# Designing a nanobody against a helix-turn-helix regulator

The target is a helix-turn-helix transcriptional regulator from Sphingomonadaceae.

Target sequence: MAGRARQLIARNVRALREARRMTQEDLAGEAEVDRSYISEIENAHFSVSADLVEKLADVFGVEIYEMFHPDTAENAKHASLG

Starting nanobody, numbered sequentially along the chain: EVQLVESGGGLVQAGESLRLSCAASGSIGIIEMMGWYRQPPGKQREGVAAIFRLGLIMYAESVKGRFAISKANAKNTVYLQMNSLRPEDTAVYYCKVTVDYRDYWGQGTQVTVSS

Folding the sequences together gives this model.
């Protein structure tokens, strides 16, 4: 089963992406990876390297620690509703 | 539609090797990824290895250095070379291929590793 860090990354990536109204294709383009790779991350199928986590944080404009933070997904959803 | 034919599973002893194959046929558009997933007894299906259209390869940590994924683009076929097999590698192994945003799954092939 997926580890806690993997599940947090999956949830936070999806929430941050959706809050910025990005498709998986949009995020993949910004991060220079395949759309299906973003899909695999968001479904917690594989663990993600620290370098990729940093790259995603840069794309989203957040701190690296926020990618692992348990509140990031909810905070992102509330901000997008505003 | 896309059809997947998996082969190569079986019963082996710890330390031995197996090679799985999965050939995709039918209405093949752009293949976005090809991958192997496994479901150990009593557990949920987990990712084992995937190869993406742009060349990125992912492995589960538990198989790095022992398993190698590869593909033959002309045959629309993905392979999983499984070396140094361990009893905990025992699972039903599934091929997944993503074509035009749709996931296609194989029927699964049993791999059993005895000590």
């Amino acid at each position: 089963m997926a580890g806690r860090a993997r599940q947090l990354i999956a949830r936070n990536v999806r929430a941050l992406r959706e809050a910025r109204r990005m498709t998986q294709e949009d995020l993949a383009g910004e991060a220079e990876v395949d759309r299906s790779y973003i899909s695999e991350i968001e479904n917690a199928h594989f663990s993600v390297s620290a370098d990729l986590v940093e790259k995603l944080a840069d794309v989203f404009g957040v701190e690296i620690y926020e990618m692992f933070h348990p509140d990031t997904a909810e905070n992102a959803k509330h901000a997008s509703l505003g | 539609e896309v059809q997947l034919v998996e082969s190569g599973g079986g019963l082996v002893q710890a330390g031995e090797s197996l090679r799985l194959s999965c050939a995709a046929s039918g209405s093949i558009g752009i293949i976005e990824m090809m991958g192997w997933y496994r479901q150990p007894p009593g557990k949920q299906r987990e990712g084992v290895a995937a190869i993406f259209r742009l060349g990125l390869i992912m492995y589960a940590e538990s198989v790095k250095g022992r398993f190698a994924i590869s593909k033959a683009n002309a045959k629309n076929t993905v392979y999983l070379q499984m070396n140094s097999l361990r009893p905990e590698d025992t699972a039903v192994y599934y091929c997944k291929v993503t074509v035009d945003y749709r996931d296609y799954w194989g029927q699964g092939t049993q791999v059993t590793v005895s000590s």

Every structure and effect described here is computed, from an assessment of the modelled interface, and none is measured.

## The charged contacts and the CDR2 surface

The first mutant changes Lys96 to Asn in the binder's CDR3, and the predicted effect is to weaken binding. Lys96 forms a salt bridge with Glu40, on a target helix. The mutant has no reliable modelled position on the target, plausibly because Asn is too short and lacks the charge to replace that bridge.

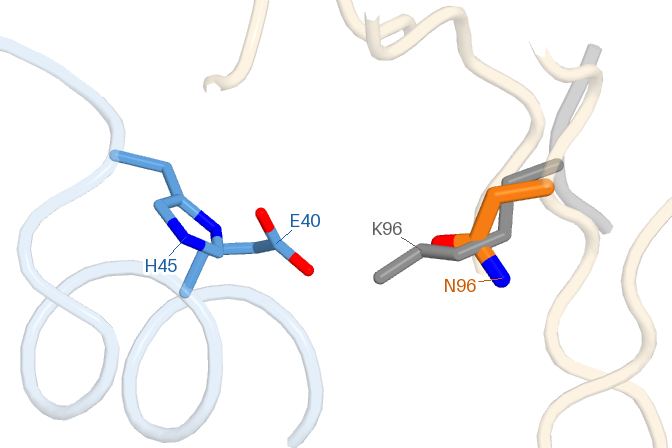
Lys96 to Asn near the target's Glu40 and His45, with the old side chain in gray, the new one in orange and target residues in blue. In every panel, a dashed line is a polar contact in that particular model; some don't hold up in repeat predictions, and the text doesn't count them.

When Glu32 in the binder's CDR1 becomes Trp, predicted affinity falls sharply. Glu32 pairs with the target's positively charged Arg35. Trp puts a bulky, neutral ring in place of that carboxylate, which may explain why no convincing complex emerges.

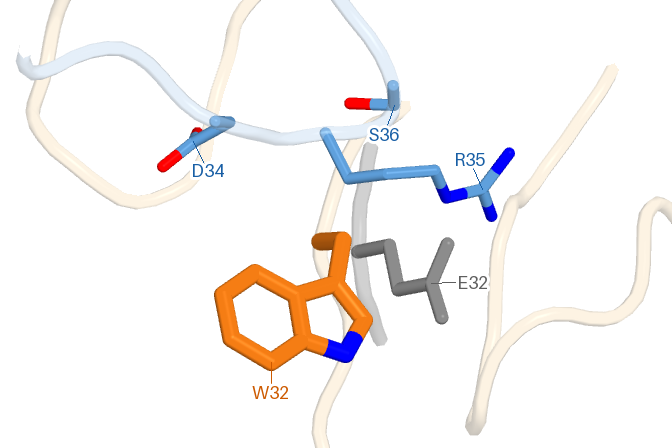
Glu32 to Trp, with the target's Asp34, Arg35 and Ser36.

Carrying Phe52 to Asn in CDR2, the nanobody is predicted to bind more weakly than the best design so far, still the starting sequence. The Phe ring lies across the target's Asp34, Ser36, Tyr37 and Glu40. Asn probably cannot cover the same surface, and the binding arrangement becomes uncertain.

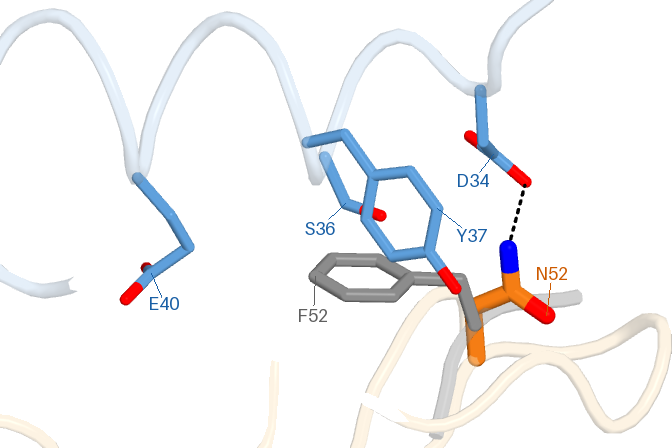
Phe52 to Asn, with the target's Asp34, Ser36, Tyr37 and Glu40.

Changing the binder's Lys96 to Pro is expected to weaken binding. The complex again cannot be modelled with confidence. Pro restricts the backbone, but it shares with Asn an inability to form the salt bridge to the target's Glu40, so the lost charge is the simplest common explanation.

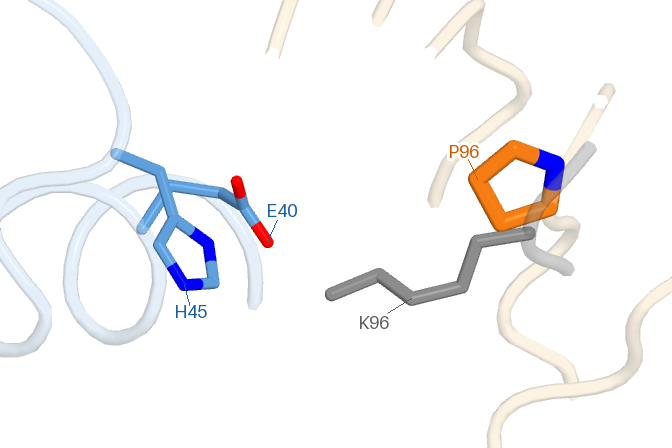
Lys96 to Pro, with the target's Glu40 and His45.

When you put Phe52 to Thr into the binder, predicted affinity holds about steady. Thr gives up the ring's broad coverage, but it rests against the target's Asp34 and hydrogen bonds to it, while the binder's Met58 gains contact with target Glu40. These gains may offset the loss. With no clear advantage, Phe stays.

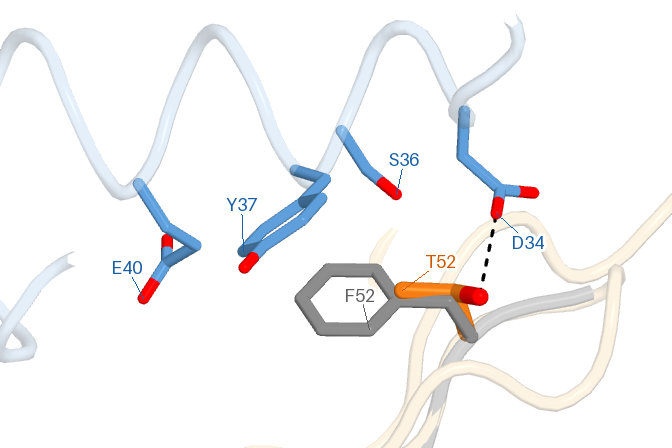
Phe52 to Thr, with the target's Asp34, Ser36, Tyr37 and Glu40.

With Tyr101 changed to Met in CDR3, the nanobody is predicted to bind much like the best design so far. Tyr101 hydrogen bonds to the target's Glu25 and leans on its Arg35. Met keeps only the Arg35 contact, suggesting that the hydrogen bond contributes little. The mutation is not kept.

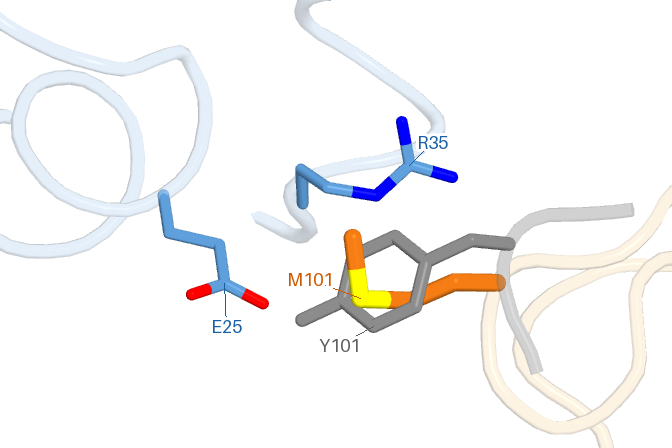
Tyr101 to Met, with the target's Glu25 and Arg35.

The computed effect of combining Glu32 to Asp with Phe52 to Gly in the binder is weaker binding. Asp keeps the charge but has less reach toward the target's Arg35, and Gly removes the ring that covers target Asp34, Ser36, Tyr37 and Glu40. Either could explain why the model finds no dependable fit.

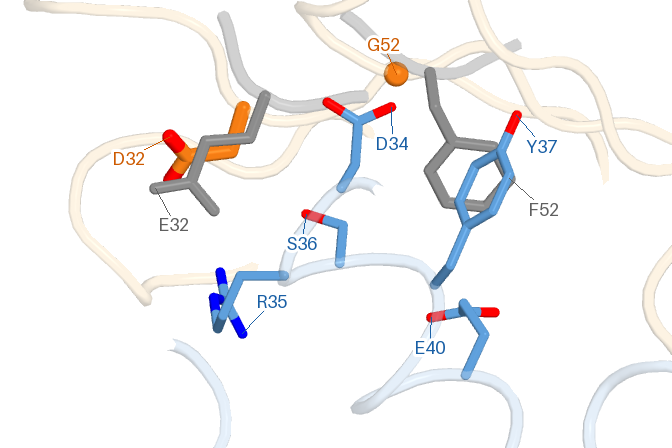
Phe52 to Gly and Glu32 to Asp, with the target's Asp34, Arg35, Ser36, Tyr37 and Glu40.

## CDR2 and the loops on either side

When Tyr59 in the binder's CDR2 becomes Gly, predicted affinity rises. Both residues only graze the target's Phe46, so direct contact does not explain the gain. Nearby, however, binder Leu56 now meets target Val33, and binder Met58 meets target Glu40. Gly may let this stretch settle closer to the target. This mutant becomes the best design so far, and Gly59 is carried forward.

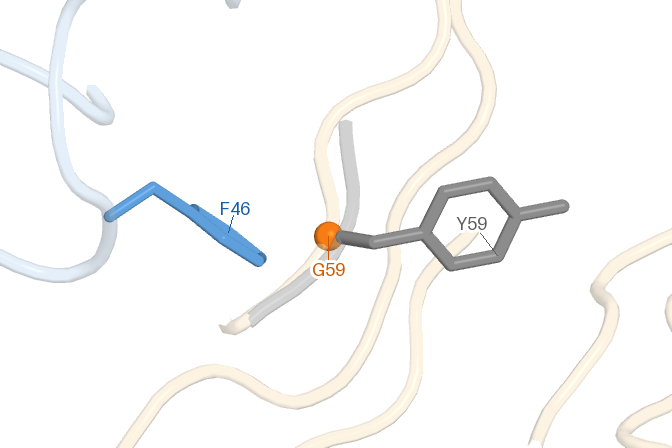
Tyr59 to Gly, with the target's Phe46.

Carrying Glu32 to Gln and Leu56 to Trp, the nanobody is predicted to bind far more weakly than the best design so far. Gln removes the charge that pairs with the target's Arg35, and Trp may be too large where Leu56 nestles against target Val33 and Tyr37. The model offers no trustworthy complex, and the two effects cannot be separated.

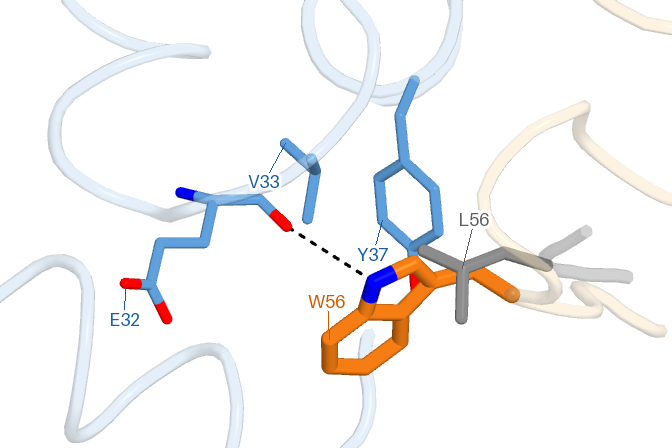
Leu56 to Trp, with the target's Glu32, Val33 and Tyr37.

Changing the binder's Phe52 to Val and Leu54 to Glu together is expected to weaken binding. Leu54 touches the target's Val33 and Asp34, and its backbone hydrogen bonds to Asp34. Glu would bring a negative charge beside that acid, while Val covers less surface than Phe. Either may contribute to the uncertain placement of this mutant.

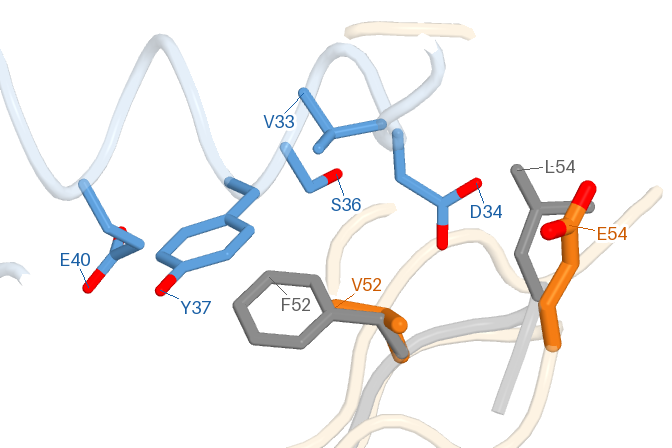
Phe52 to Val and Leu54 to Glu, with the target's Val33, Asp34, Ser36, Tyr37 and Glu40.

When you put Phe52 to Arg and Gly59 to Val into the binder, predicted affinity drops steeply. Arg replaces a flat ring with a long, charged chain over the target's Ser36 and Tyr37, and Val may undo the settling that Gly59 seems to allow. With no credible complex, neither mutation can be singled out.

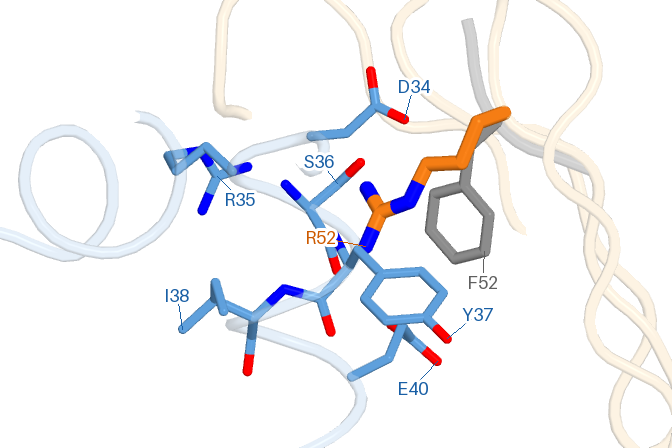
Phe52 to Arg, laid onto the earlier design's pose, with the target's Asp34, Arg35, Ser36, Tyr37, Ile38 and Glu40.

With Phe52 changed to His, the nanobody is predicted to bind less well than the best design so far. His still lies against the target's Asp34, Ser36 and Tyr37 and adds a hydrogen bond to Ser36, which also gains a backbone hydrogen bond with binder Glu32. But His no longer reaches target Glu40, and binder Leu54 loses target Val33. The new polar contacts apparently do not repay the lost packing.

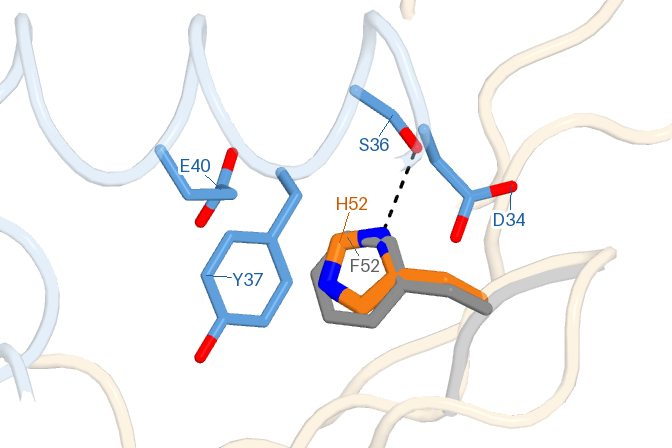
Phe52 to His, with the target's Asp34, Ser36, Tyr37 and Glu40.

## Around the target's Glu25, Asp34 and Ser36

The predicted effect of Arg53 to Lys in the binder's CDR2, together with Tyr101 to Lys in CDR3, is to strengthen binding. Arg53 only brushes the target's Asp34, whereas Lys53 makes a backbone hydrogen bond with it. Lys101 lies along target Glu25 and Arg35 and replaces the old hydrogen bond to Glu25 with a salt bridge. That charge pairing is an attractive explanation, but neither mutation is tested alone. Both are carried forward in the new best design so far.

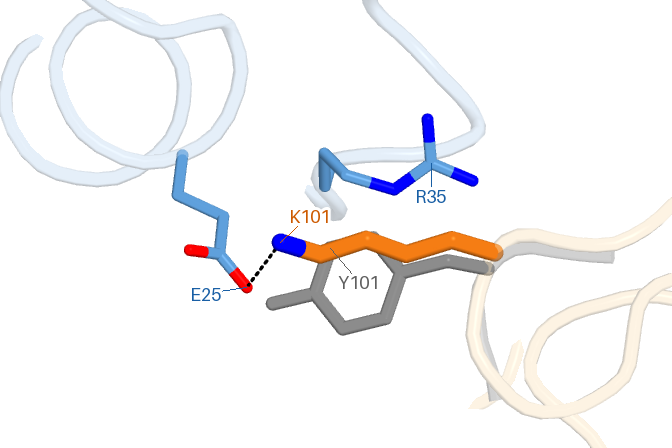
Tyr101 to Lys, with the target's Glu25 and Arg35.

When Met33 in the binder's CDR1 becomes Tyr, predicted affinity falls sharply. Met33 fits against the target's Ser36 and Glu40. A flexible chain can adapt to that space where a wide, rigid ring probably cannot, and the mutant has no well-defined position on the target.

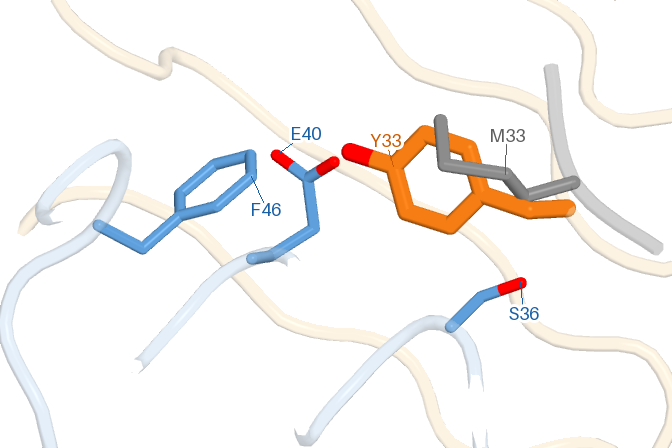
Met33 to Tyr, with the target's Ser36, Glu40 and Phe46.

Carrying Leu54 to Ser, the nanobody is predicted to bind more strongly than the best design so far. Ser gives up Leu's packing against Val33 and Asp34 in a target loop, but keeps the backbone hydrogen bond to Asp34 and adds one through its hydroxyl. A small donor seems to suit this carboxylate better than a hydrocarbon does, even though binder Lys53 loses its own bond to Asp34. Ser54 is carried forward.

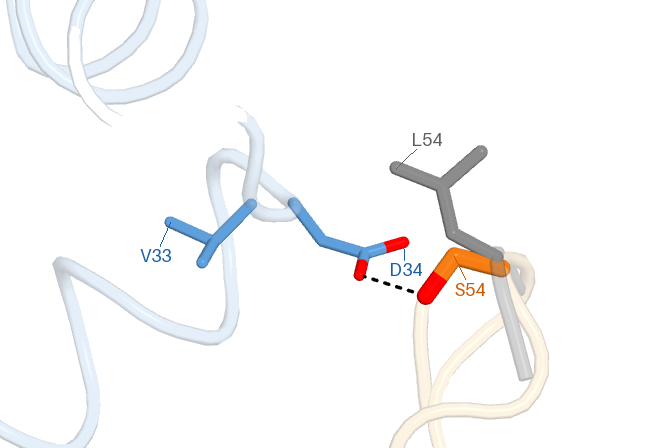
Leu54 to Ser, with the target's Val33 and Asp34.

Changing the binder's Lys101 to Arg is expected to leave binding about as it is. Arg preserves the salt bridge to the target's Glu25, but its charge sits close to the like charge of target Arg35. Any repulsion appears to cost little overall, and Lys stays.

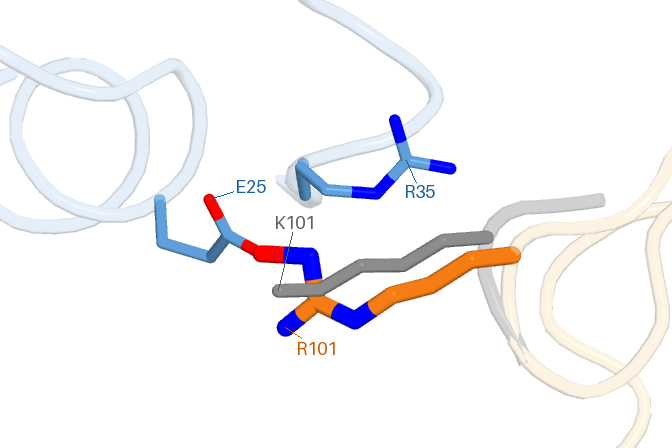
Lys101 to Arg, with the target's Glu25 and Arg35.

When you return the binder's Gly59 to Tyr and change Thr98 to Ile in CDR3, predicted affinity falls a long way. Tyr59 only skims the target's Phe46. Thr98 lightly touches target Arg35, and Ile extends that light contact to Ser36 and Glu40. Target Ser36 gains a backbone hydrogen bond with binder Glu32 but loses contact with binder Met33.

The contacts that arrived with Gly59, binder Leu56 on target Val33 and binder Met58 on target Glu40, also disappear. This is consistent with Gly59 helping its neighbors to pack, although Ile98 may share responsibility for the decline.

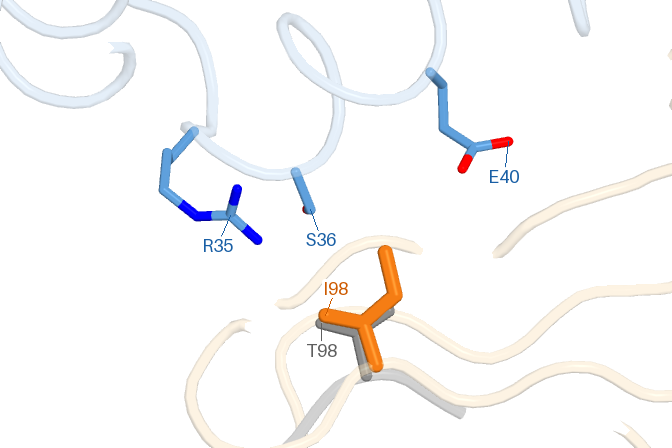
Thr98 to Ile, with the target's Arg35, Ser36 and Glu40.

With Phe52 changed to Lys, the nanobody is expected to be a far weaker binder than the best design so far. The target's Asp34 and Glu40 might seem to invite a positive charge, yet no reliable complex forms in the model. Lys likely offers neither the broad face of Phe nor the short hydrogen-bonding reach of Thr.

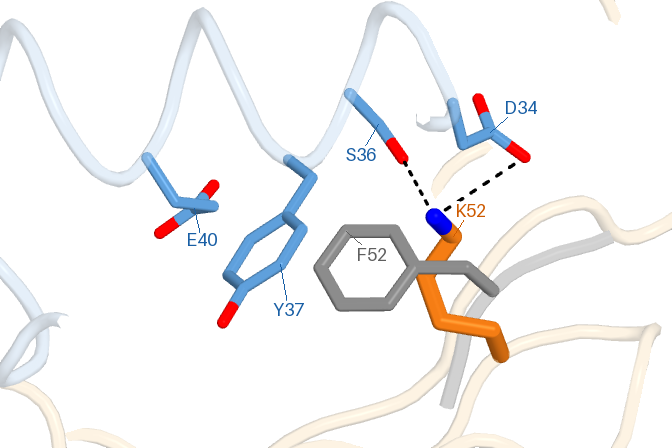
Phe52 to Lys, with the target's Asp34, Ser36, Tyr37 and Glu40.

The computed effect of changing the binder's Ser54 to Lys is weaker binding. The backbone hydrogen bond to the target's Asp34 survives, but the hydroxyl's bond is gone, and Lys lies against Asp34 without forming a salt bridge. A well-placed short donor appears to be worth more here than an opposite charge.

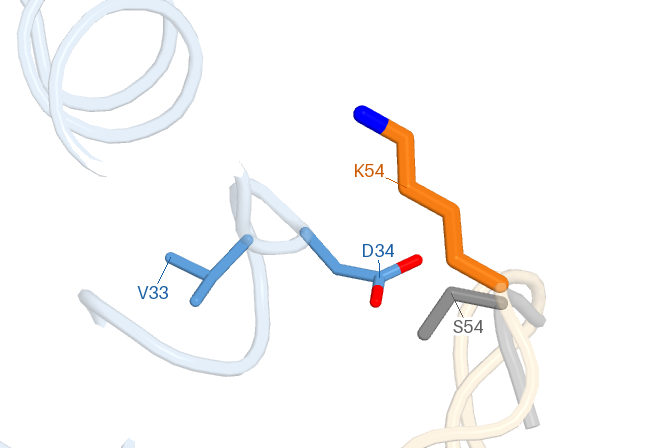
Ser54 to Lys, with the target's Val33 and Asp34.

## The assembled interface

The best design overall combines Arg53 to Lys, Leu54 to Ser, Tyr59 to Gly and Tyr101 to Lys. It is predicted to bind far better than the starting nanobody, and its interface is modelled with confidence.

Final sequence: EVQLVESGGGLVQAGESLRLSCAASGSIGIIEMMGWYRQPPGKQREGVAAIFKSGLIMGAESVKGRFAISKANAKNTVYLQMNSLRPEDTAVYYCKVTVDKRDYWGQGTQVTVSS

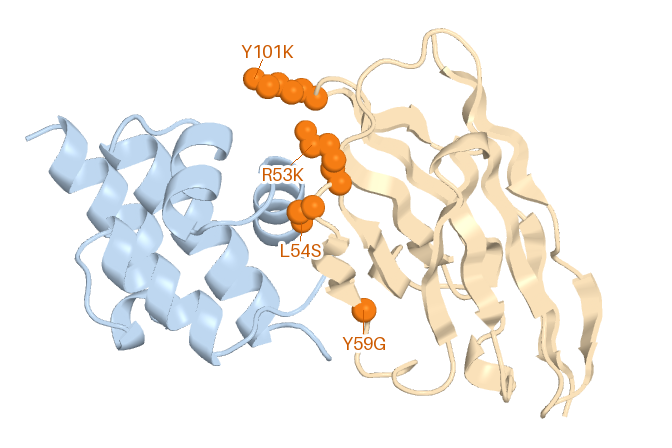
The whole final complex, with the target in pale blue, the binder in pale orange and the side chains that differ from the start as orange spheres.

## What this target wants from a binder

The predictions favor complementary charges facing the target's helices: binder Glu32 opposite Arg35, binder Lys96 opposite Glu40, and Lys or Arg at binder position 101 opposite Glu25. Position 101 is comparatively forgiving, whereas every mutant that alters 32 or 96 fares worse.

They also favor close, largely nonpolar packing. Binder Phe52 covers target Asp34, Ser36, Tyr37 and Glu40, and of its replacements only Thr keeps pace. Binder Met33 fits against target Ser36 and Glu40, Leu56 against target Val33 and Tyr37, and Met58 against target Tyr37, Glu40, Ile41 and Phe46. Other contacts in the final model go untested: the binder's framework Tyr37 hydrogen bonds to target Glu40 and lies against His45 and Phe46, binder Ala50 touches target Phe46, and binder Gly47 bonds backbone to backbone with target His45.

At binder position 54, the models prefer a small hydroxyl side chain that can hydrogen bond to target Asp34. At 59 they prefer Gly, seemingly for its effect on neighboring residues. They argue against removing the charges at binder positions 32 and 96, placing a bulky ring at 33, and putting a long positive side chain at 52 or 54 merely because a target acid lies nearby.